# A nanobody against an HPt domain-containing protein

An arginine stood out on the target's helical binding surface, its long, charged side chain set among largely hydrophobic neighbours. The target was an HPt domain-containing protein from Paenibacillus, and the binder was a 122-residue nanobody.

Target sequence, possibly a single domain: MVDISREQRMQAIIVKARRMFLQDALEREAVLRADMVLWNRQQLSNQQIGEHMYLYVHTLKGVAQTVGCDQVHQLSEAADSYSILHQNDWTEEVIQELRQYLDQLHIELQRELGHAEAL

Starting nanobody: EVQLVESGGGLVQPGRSLTLSCAASGFTVSINAVGWYRQAPGKQRELVALIISRYGVSADSVKGRFTISRDNAKNSIYLQMNSLRPEDTALYYCAKVRFGSDSPGTIKVDYWGQGTQVTVSS

The predicted pose of the binder on its target:
């Protein structure tokens, strides 16, 4: 005999946790975007912004797979691999490439959050 | 090898507190989802708390009494249980979990711990 109330209670936890992850990812991205403005104004070094970008995508990669956000996971995995390849040599070109990954991630995060909030 | 080792269970009186610990090895708790489940006698296992990213979420049945947390340096997850009641009596499991991609709101358990018994009786 299936306990529908138990399944509904478990599902509510899962849905809430996924929504909180997506909201948190967008909030952290906004902070990173503010740091990118400081970098454009030469108030952050390439090393500083590169490390901030790396930490963001590395964390996103680990959690996105866990919460079943496949496109976010694939994009963040690519950005993570790119970051690892170029860590300790953060050129402007590398940072601009990571910016392109962040732009794609933003679109996917917004799409996933739109879907989660419609439920 | 992934291992989850629970501890901290025991016999306590109603109204008292316990802290359960889950020591994880073989994966990093800060970038995975870890949950506490419980199985009361004659009942199915149920998720009571889940931690992912910087957020912990507790089930409505234990809202305000149970709090999940983690210590990244020790790679460990905790369940703080306050105001314990006899209905909290159960075998408590730590679990590494993933959300299912096939059905919205499903969860898959990748690994279970061995469980730790909590008994609340007057």
């Amino acid at each position: 005999m299936v306990d529908i109330s138990r399944e509904q209670r478990m599902q509510a936890i899962i849905v809430k946790a996924r929504r909180m992850f997506l909201q948190d990812a967008l909030e952290r991205e906004a902070v990173l975007r503010a740091d990118m403005v400081l970098w454009n104004r030469q108030q952050l070094s390439n090393q500083q912004i590169g490390e901030h970008m790396y930490l963001y995508v590395h964390t996103l990669k680990g959690v996105a797979q866990t919460v079943g956000c496949d496109q976010v996971h694939q994009l963040s995995e690519a950005a993570d691999s790119y970051s690892i390849l170029h860590q300790n040599d953060w050129t402007e070109e590398v940072i601009q490439e990571l910016r392109q990954y962040l732009d794609q991630l933003h679109i996917e995060l917004q799409r996933e959050l739109g879907h989660a909030e419609a439920l | 090898e992934v291992q989850l080792v629970e501890s901290g269970g025991g016999l306590v009186q109603p109204g008292r507190s316990l802290t359960l610990s889950c020591a994880a090895s073989g994966f990093t708790v800060s970038i995975n989802a870890v949950g506490w489940y419980r199985q009361a006698p004659g009942k199915q296992r149920e998720l009571v708390a889940l931690i992912i990213s910087r957020y912990g979420v507790s089930a409505d049945s234990v809202k305000g009494r149970f709090t999940i947390s983690r210590d990244n340096a020790k790679n460990s997850i905790y369940l703080q249980m306050n105001s314990l009641r006899p209905e909290d009596t159960a075998l408590y499991y730590c679990a590494k979990v993933r959300f299912g991609s096939d059905s919205p709101g499903t969860i898959k358990v990748d690994y279970w711990g061995q469980g730790t018994q909590v008994t609340v009786s007057s």

That arginine was R18, near target I14, A17 and F21. All structures and outcomes here came from prediction rather than measurement. Numbering runs sequentially along each chain, not by an antibody scheme, and the baseline means the best design so far.

## 1. F99I

In CDR3, binder F99 lay against target I14, A17, R18 and V67 and shared a backbone hydrogen bond with T66. For the mutation to isoleucine, the prediction was improved binding relative to the starting design.

I99 kept I14, V67 and the T66 bond, while the backbone of binder D102 gained a hydrogen bond to R18. Removing the ring may have let the loop approach that arginine. F99I was carried forward.

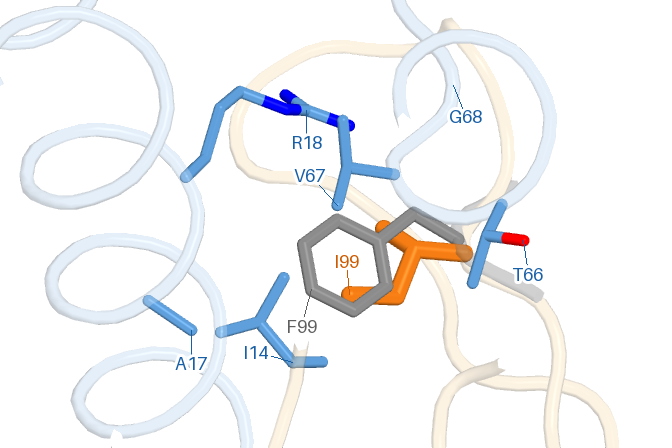
F99I beside target I14, A17, R18, T66 and V67, with the old side chain gray, the new one orange and target residues blue. In every panel, a dashed line is a polar contact in that particular model; the description keeps to bonds found in a majority of the models.

## 2. G100Y

Binder G100, also in CDR3, hydrogen-bonded through its backbone to target R18. Relative to the baseline, G100Y greatly weakened the predicted association.

The variant could not be placed reliably, so no contacts explained the loss. Possibly the loop needed a backbone shape that glycine adopts most easily. G100 stayed.

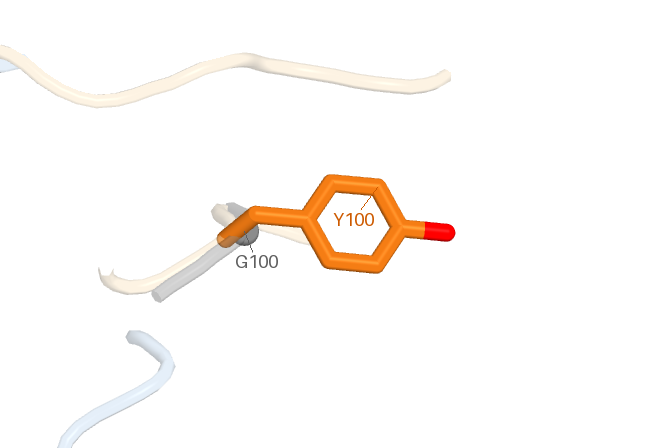
G100Y, with no target residue close enough to be drawn.

## 3. P104S

CDR3 residue P104 rested on target Q11, and its backbone bonded to R18. The P104S change hurt predicted binding.

No dependable model of the complex emerged. Proline restricts the backbone, so serine may have left the loop too mobile. P104 was retained.

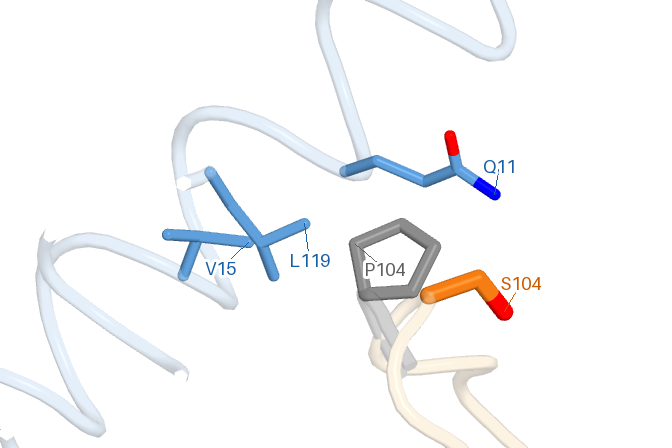
P104S with target Q11, V15 and L119.

## 4. I31N and G105P

In CDR1, binder I31 made a backbone hydrogen bond to target T66, while G105 in CDR3 only grazed Q11, I14 and R18. After both mutations, the binder was predicted to hold on far more tightly than the baseline.

P105 settled against target Q11, I14 and V15, whereas N31 hardly reached T66. Binder L50, S101 and I107 gained contacts with I14, D70 and M10 respectively, though P104 lost its bond to R18. Proline plausibly added nonpolar surface and stiffness, but neither mutation was tested alone. Both entered the baseline.

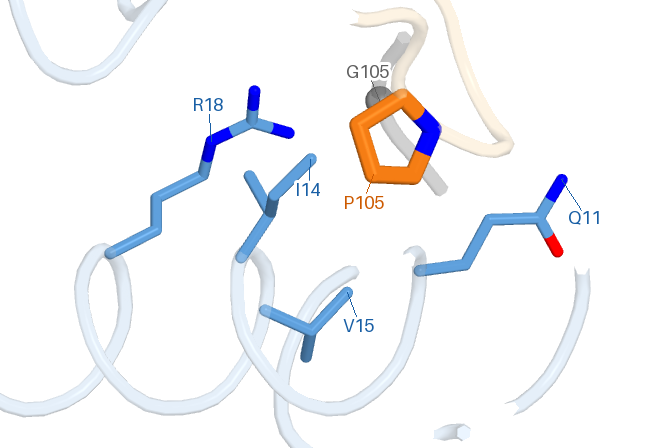
G105P with target Q11, I14, V15 and R18.

## 5. S103Y

Binder S103, in CDR3, had no lasting contact with the target. With tyrosine there, the computed verdict was improved binding over the baseline.

Y103 lay against target R18, H115, A116 and L119 and hydrogen-bonded to E112. The ring probably bridged a gap that serine was too short to cross, covering nonpolar surface while presenting a hydroxyl to the glutamate. S103Y was carried forward.

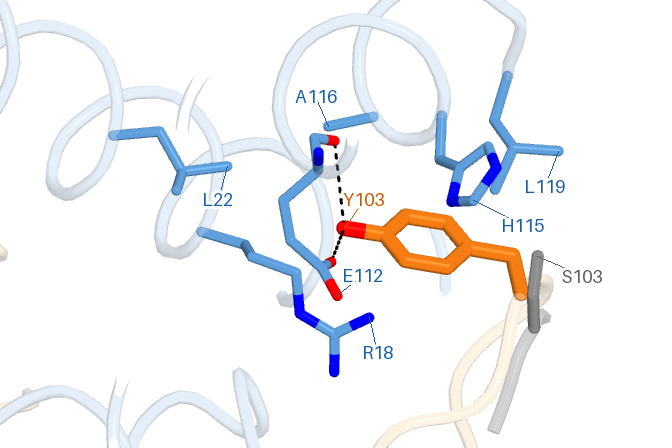
S103Y among target R18, L22, E112, H115, A116 and L119.

## 6. P105W

Binder P105 sat against target Q11, I14 and V15. Relative to the baseline, P105W sharply weakened the modelled association.

W105 touched I14, R18 and L119 and made a backbone hydrogen bond to Q11, but it left V15, and several CDR2 contacts rearranged. The bulky ring may have shifted the binder while sacrificing proline's close fit. P105 stayed.

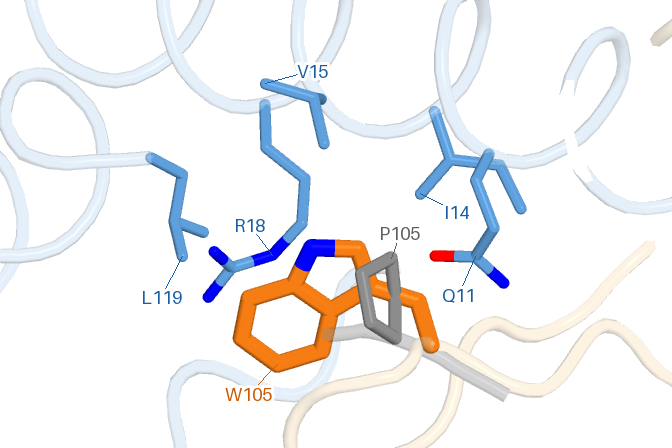
P105W with target Q11, I14, V15, R18 and L119.

## 7. I52L

In CDR2, binder I52 leaned on target T66 and V67. The I52L change was predicted to hurt binding.

L52 kept V67 but exchanged T66 for A17. These isomers are similarly hydrophobic, so shape was the likely cause, with isoleucine's branch near the backbone fitting better. The mutation was dropped.

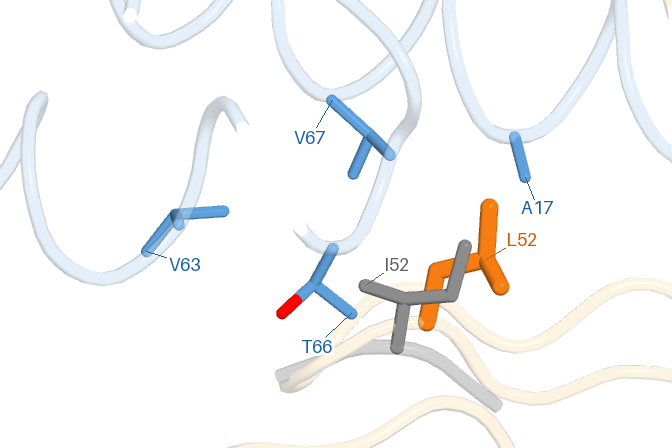
I52L with target A17, V63, T66 and V67.

## 8. N32D and Y55L

Binder N32 in CDR1 only brushed target T66, while Y55 in CDR2 covered M20, F21, D24 and V63 and hydrogen-bonded to D24. After this step, the binder was expected to hold on far more loosely than the baseline.

D32 remained marginal. L55 kept M20 and D24 but lost F21, V63 and the hydrogen bond. Losing tyrosine's reach and hydroxyl could explain the decline, although the new charge at 32 might have contributed. Neither mutation was kept.

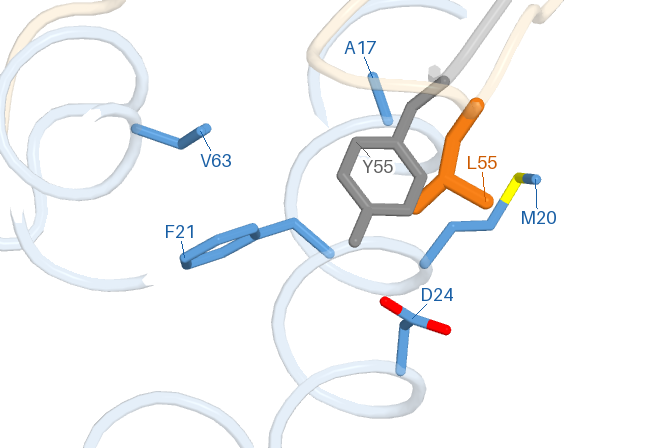
Y55L with target A17, M20, F21, D24 and V63.

## 9. A59L

CDR2 residue A59 touched target I13. For leucine, the prediction was much weaker binding than the baseline.

L59 reached R9 as well as I13, but binder framework residues Q44 and R45 lost contacts with target R6, and S53 parted from V63. The larger side chain may have acted as a wedge. A59 remained.

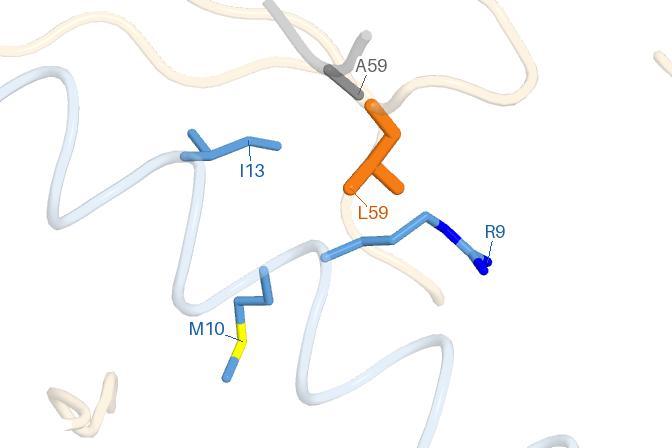
A59L with target R9, M10 and I13.

## 10. L50F and I99W

Binder L50 in CDR2 contacted target I13 and I14, and I99 in CDR3 also met I14. Relative to the baseline, the pair of mutations greatly weakened the predicted association.

F50 lay on M10 and I13, while W99 kept I14 and formed backbone hydrogen bonds with T66 and G68. Binder Q44 and R45 lost their hold on target R6. Two larger rings may have tilted the binder, though their separate effects were unresolved. Both were discarded.

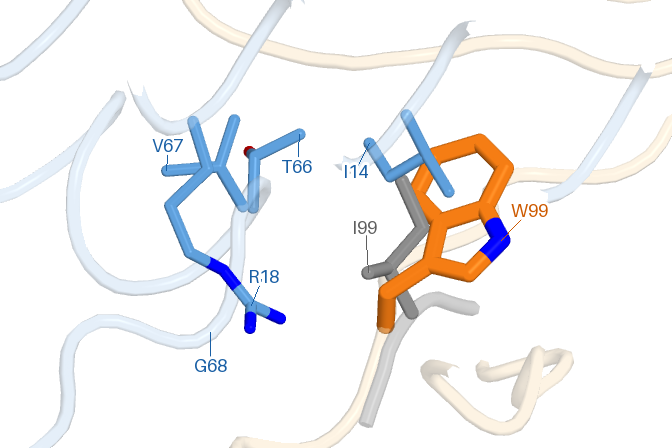
I99W with target I14, R18, T66, V67 and G68.

## 11. G100Y and I107G

Within CDR3, the G100 backbone bonded to target R18, and I107 covered M10 and I14. The combined change badly hurt computed binding.

Y100 preserved the backbone bond, but G107 scarcely reached either partner, and binder E46 lost its salt bridge to target R9. Lost hydrophobic packing probably cost something, yet G100Y alone had been very damaging in an earlier baseline, so I107G could not be assigned the blame. The baseline stood.

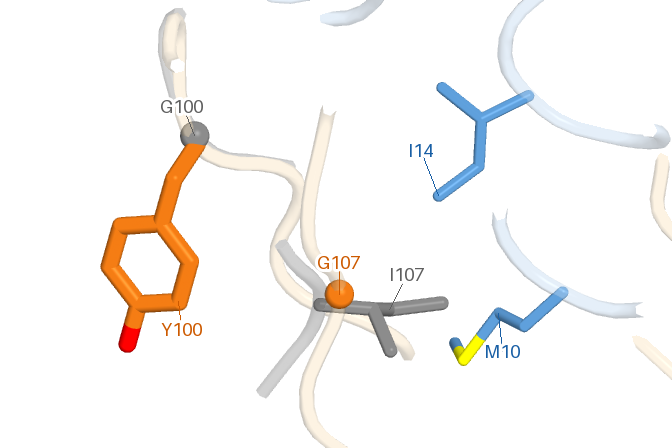
I107G and G100Y, with target M10 and I14.

## 12. V57T

CDR2 residue V57 nestled against target I13, K16 and A17. After V57T, the binder was predicted to hold on about as tightly as the baseline.

T57 kept K16 and A17 and hydrogen-bonded to the I13 backbone. Target K16 also gained a hydrogen bond with binder S58 and a salt bridge with D60. These gains may only have repaid the cost of taking polar groups out of water. V57 stayed.

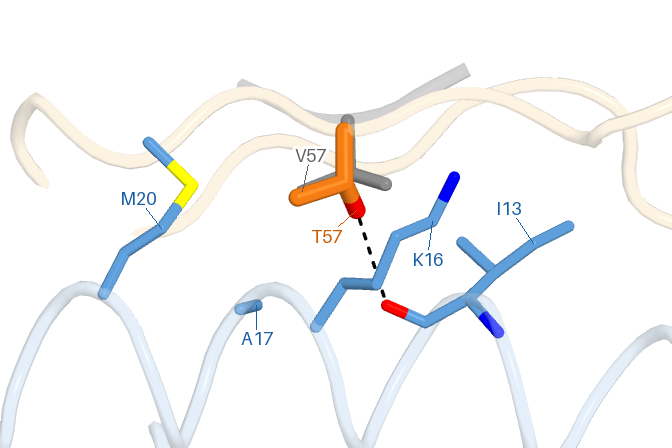
V57T with target I13, K16, A17 and M20.

## 13. Y55D

Binder Y55 spanned target M20, F21, D24 and V63, with a hydrogen bond to D24. For aspartate, the computed verdict was weaker binding than the baseline.

D55 made only glancing contact with M20. It probably suffered both from lacking the ring and from bringing negative charge toward D24. Y55 was retained.

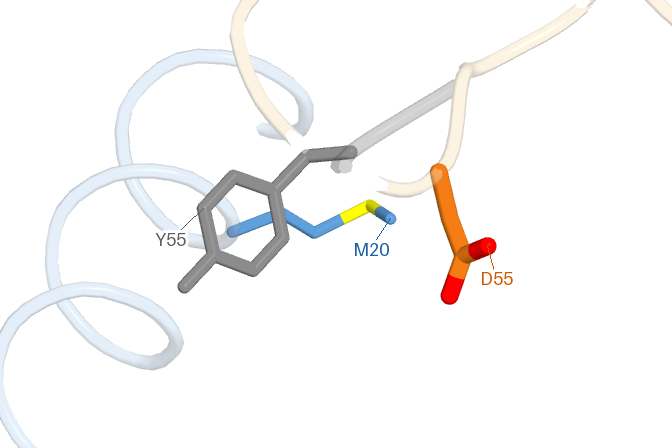
Y55D near target M20, with the old binder laid onto the new pose.

## 14. N31H and I52Y

Binder N31 in CDR1 skimmed target T66, while I52 in CDR2 pressed on T66 and V67. Relative to the baseline, these mutations greatly weakened the modelled association.

H31 stayed peripheral, and Y52 touched V63 as well as T66 and V67. The contacts did not explain the decline, though a ring at 52 may have strained the fit. Neither mutation was adopted.

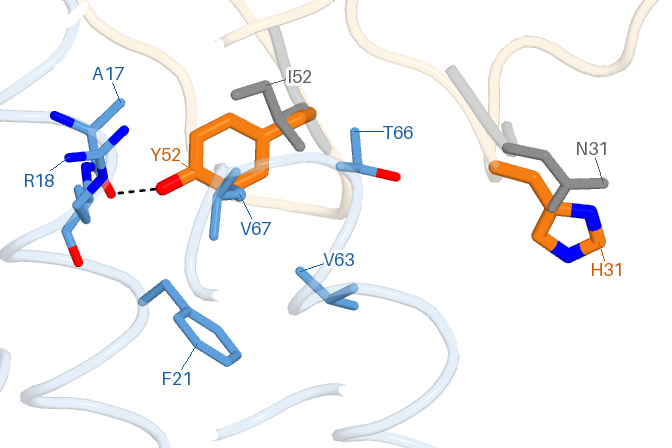
I52Y and N31H, with target A17, R18, F21, V63, T66 and V67.

## 15. V57E and G100N

Binder V57 met target I13, K16 and A17, and the G100 backbone bonded to R18. The double change severely hurt predicted binding.

E57 formed a salt bridge with K16 but lost A17, while N100 kept the backbone bond. Partly burying a charge, replacing the loop's glycine, or both may have outweighed the new ion pair. The baseline was unchanged.

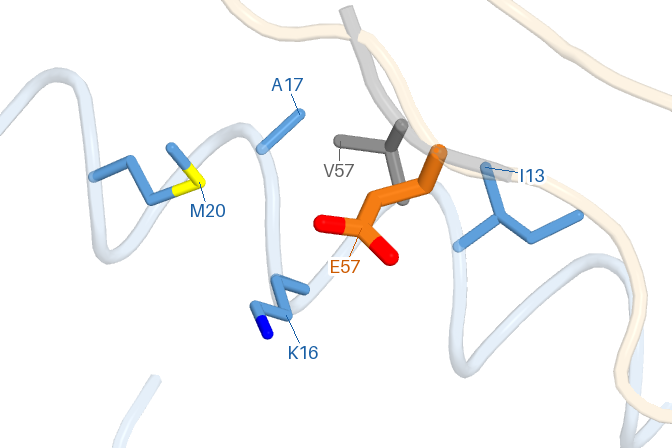
V57E with target I13, K16, A17 and M20.

## What the target wanted

The best design combined I31N, F99I, S103Y and G105P. It had a confidently modelled interface and was predicted to bind far better than the start.

Final nanobody: EVQLVESGGGLVQPGRSLTLSCAASGFTVSNNAVGWYRQAPGKQRELVALIISRYGVSADSVKGRFTISRDNAKNSIYLQMNSLRPEDTALYYCAKVRIGSDYPPTIKVDYWGQGTQVTVSS

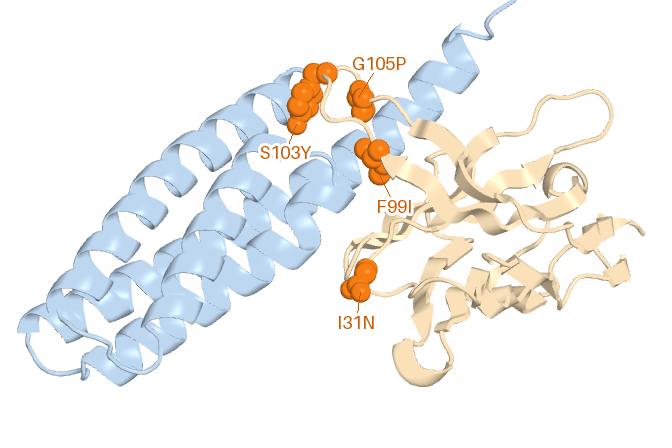
The final complex, with the target pale blue, the binder pale orange and side chains that differ from the start as orange spheres.

In CDR3, the predictions favored isoleucine at 99 against target I14, glycine at 100 beside R18, and tyrosine at 103 reaching from R18 to E112 and L119. They also favored prolines at 104 and 105 near Q11, although P105 arrived together with N31. Binder I107 completed the hydrophobic cover of M10 and I14.

In CDR2, they favored isoleucine at 52 against T66 and V67, tyrosine at 55 beside F21 and D24, compact valine or threonine at 57, and small alanine at 59. Binder L50 covered I13 and I14, while framework positions 44 to 46 supplied polar contacts to R6 and R9.

The predictions argued against extra bulk at 59, tyrosine at 100, tryptophan at 105 and aspartate at 55. Larger rings at 50, 52 and 99, glutamate at 57 and glycine at 107 were also disfavored, but only as members of pairs. Overall, closely fitting side chains that preserved the surrounding interface fared best, and an added hydrogen bond or salt bridge did not guarantee a predicted gain.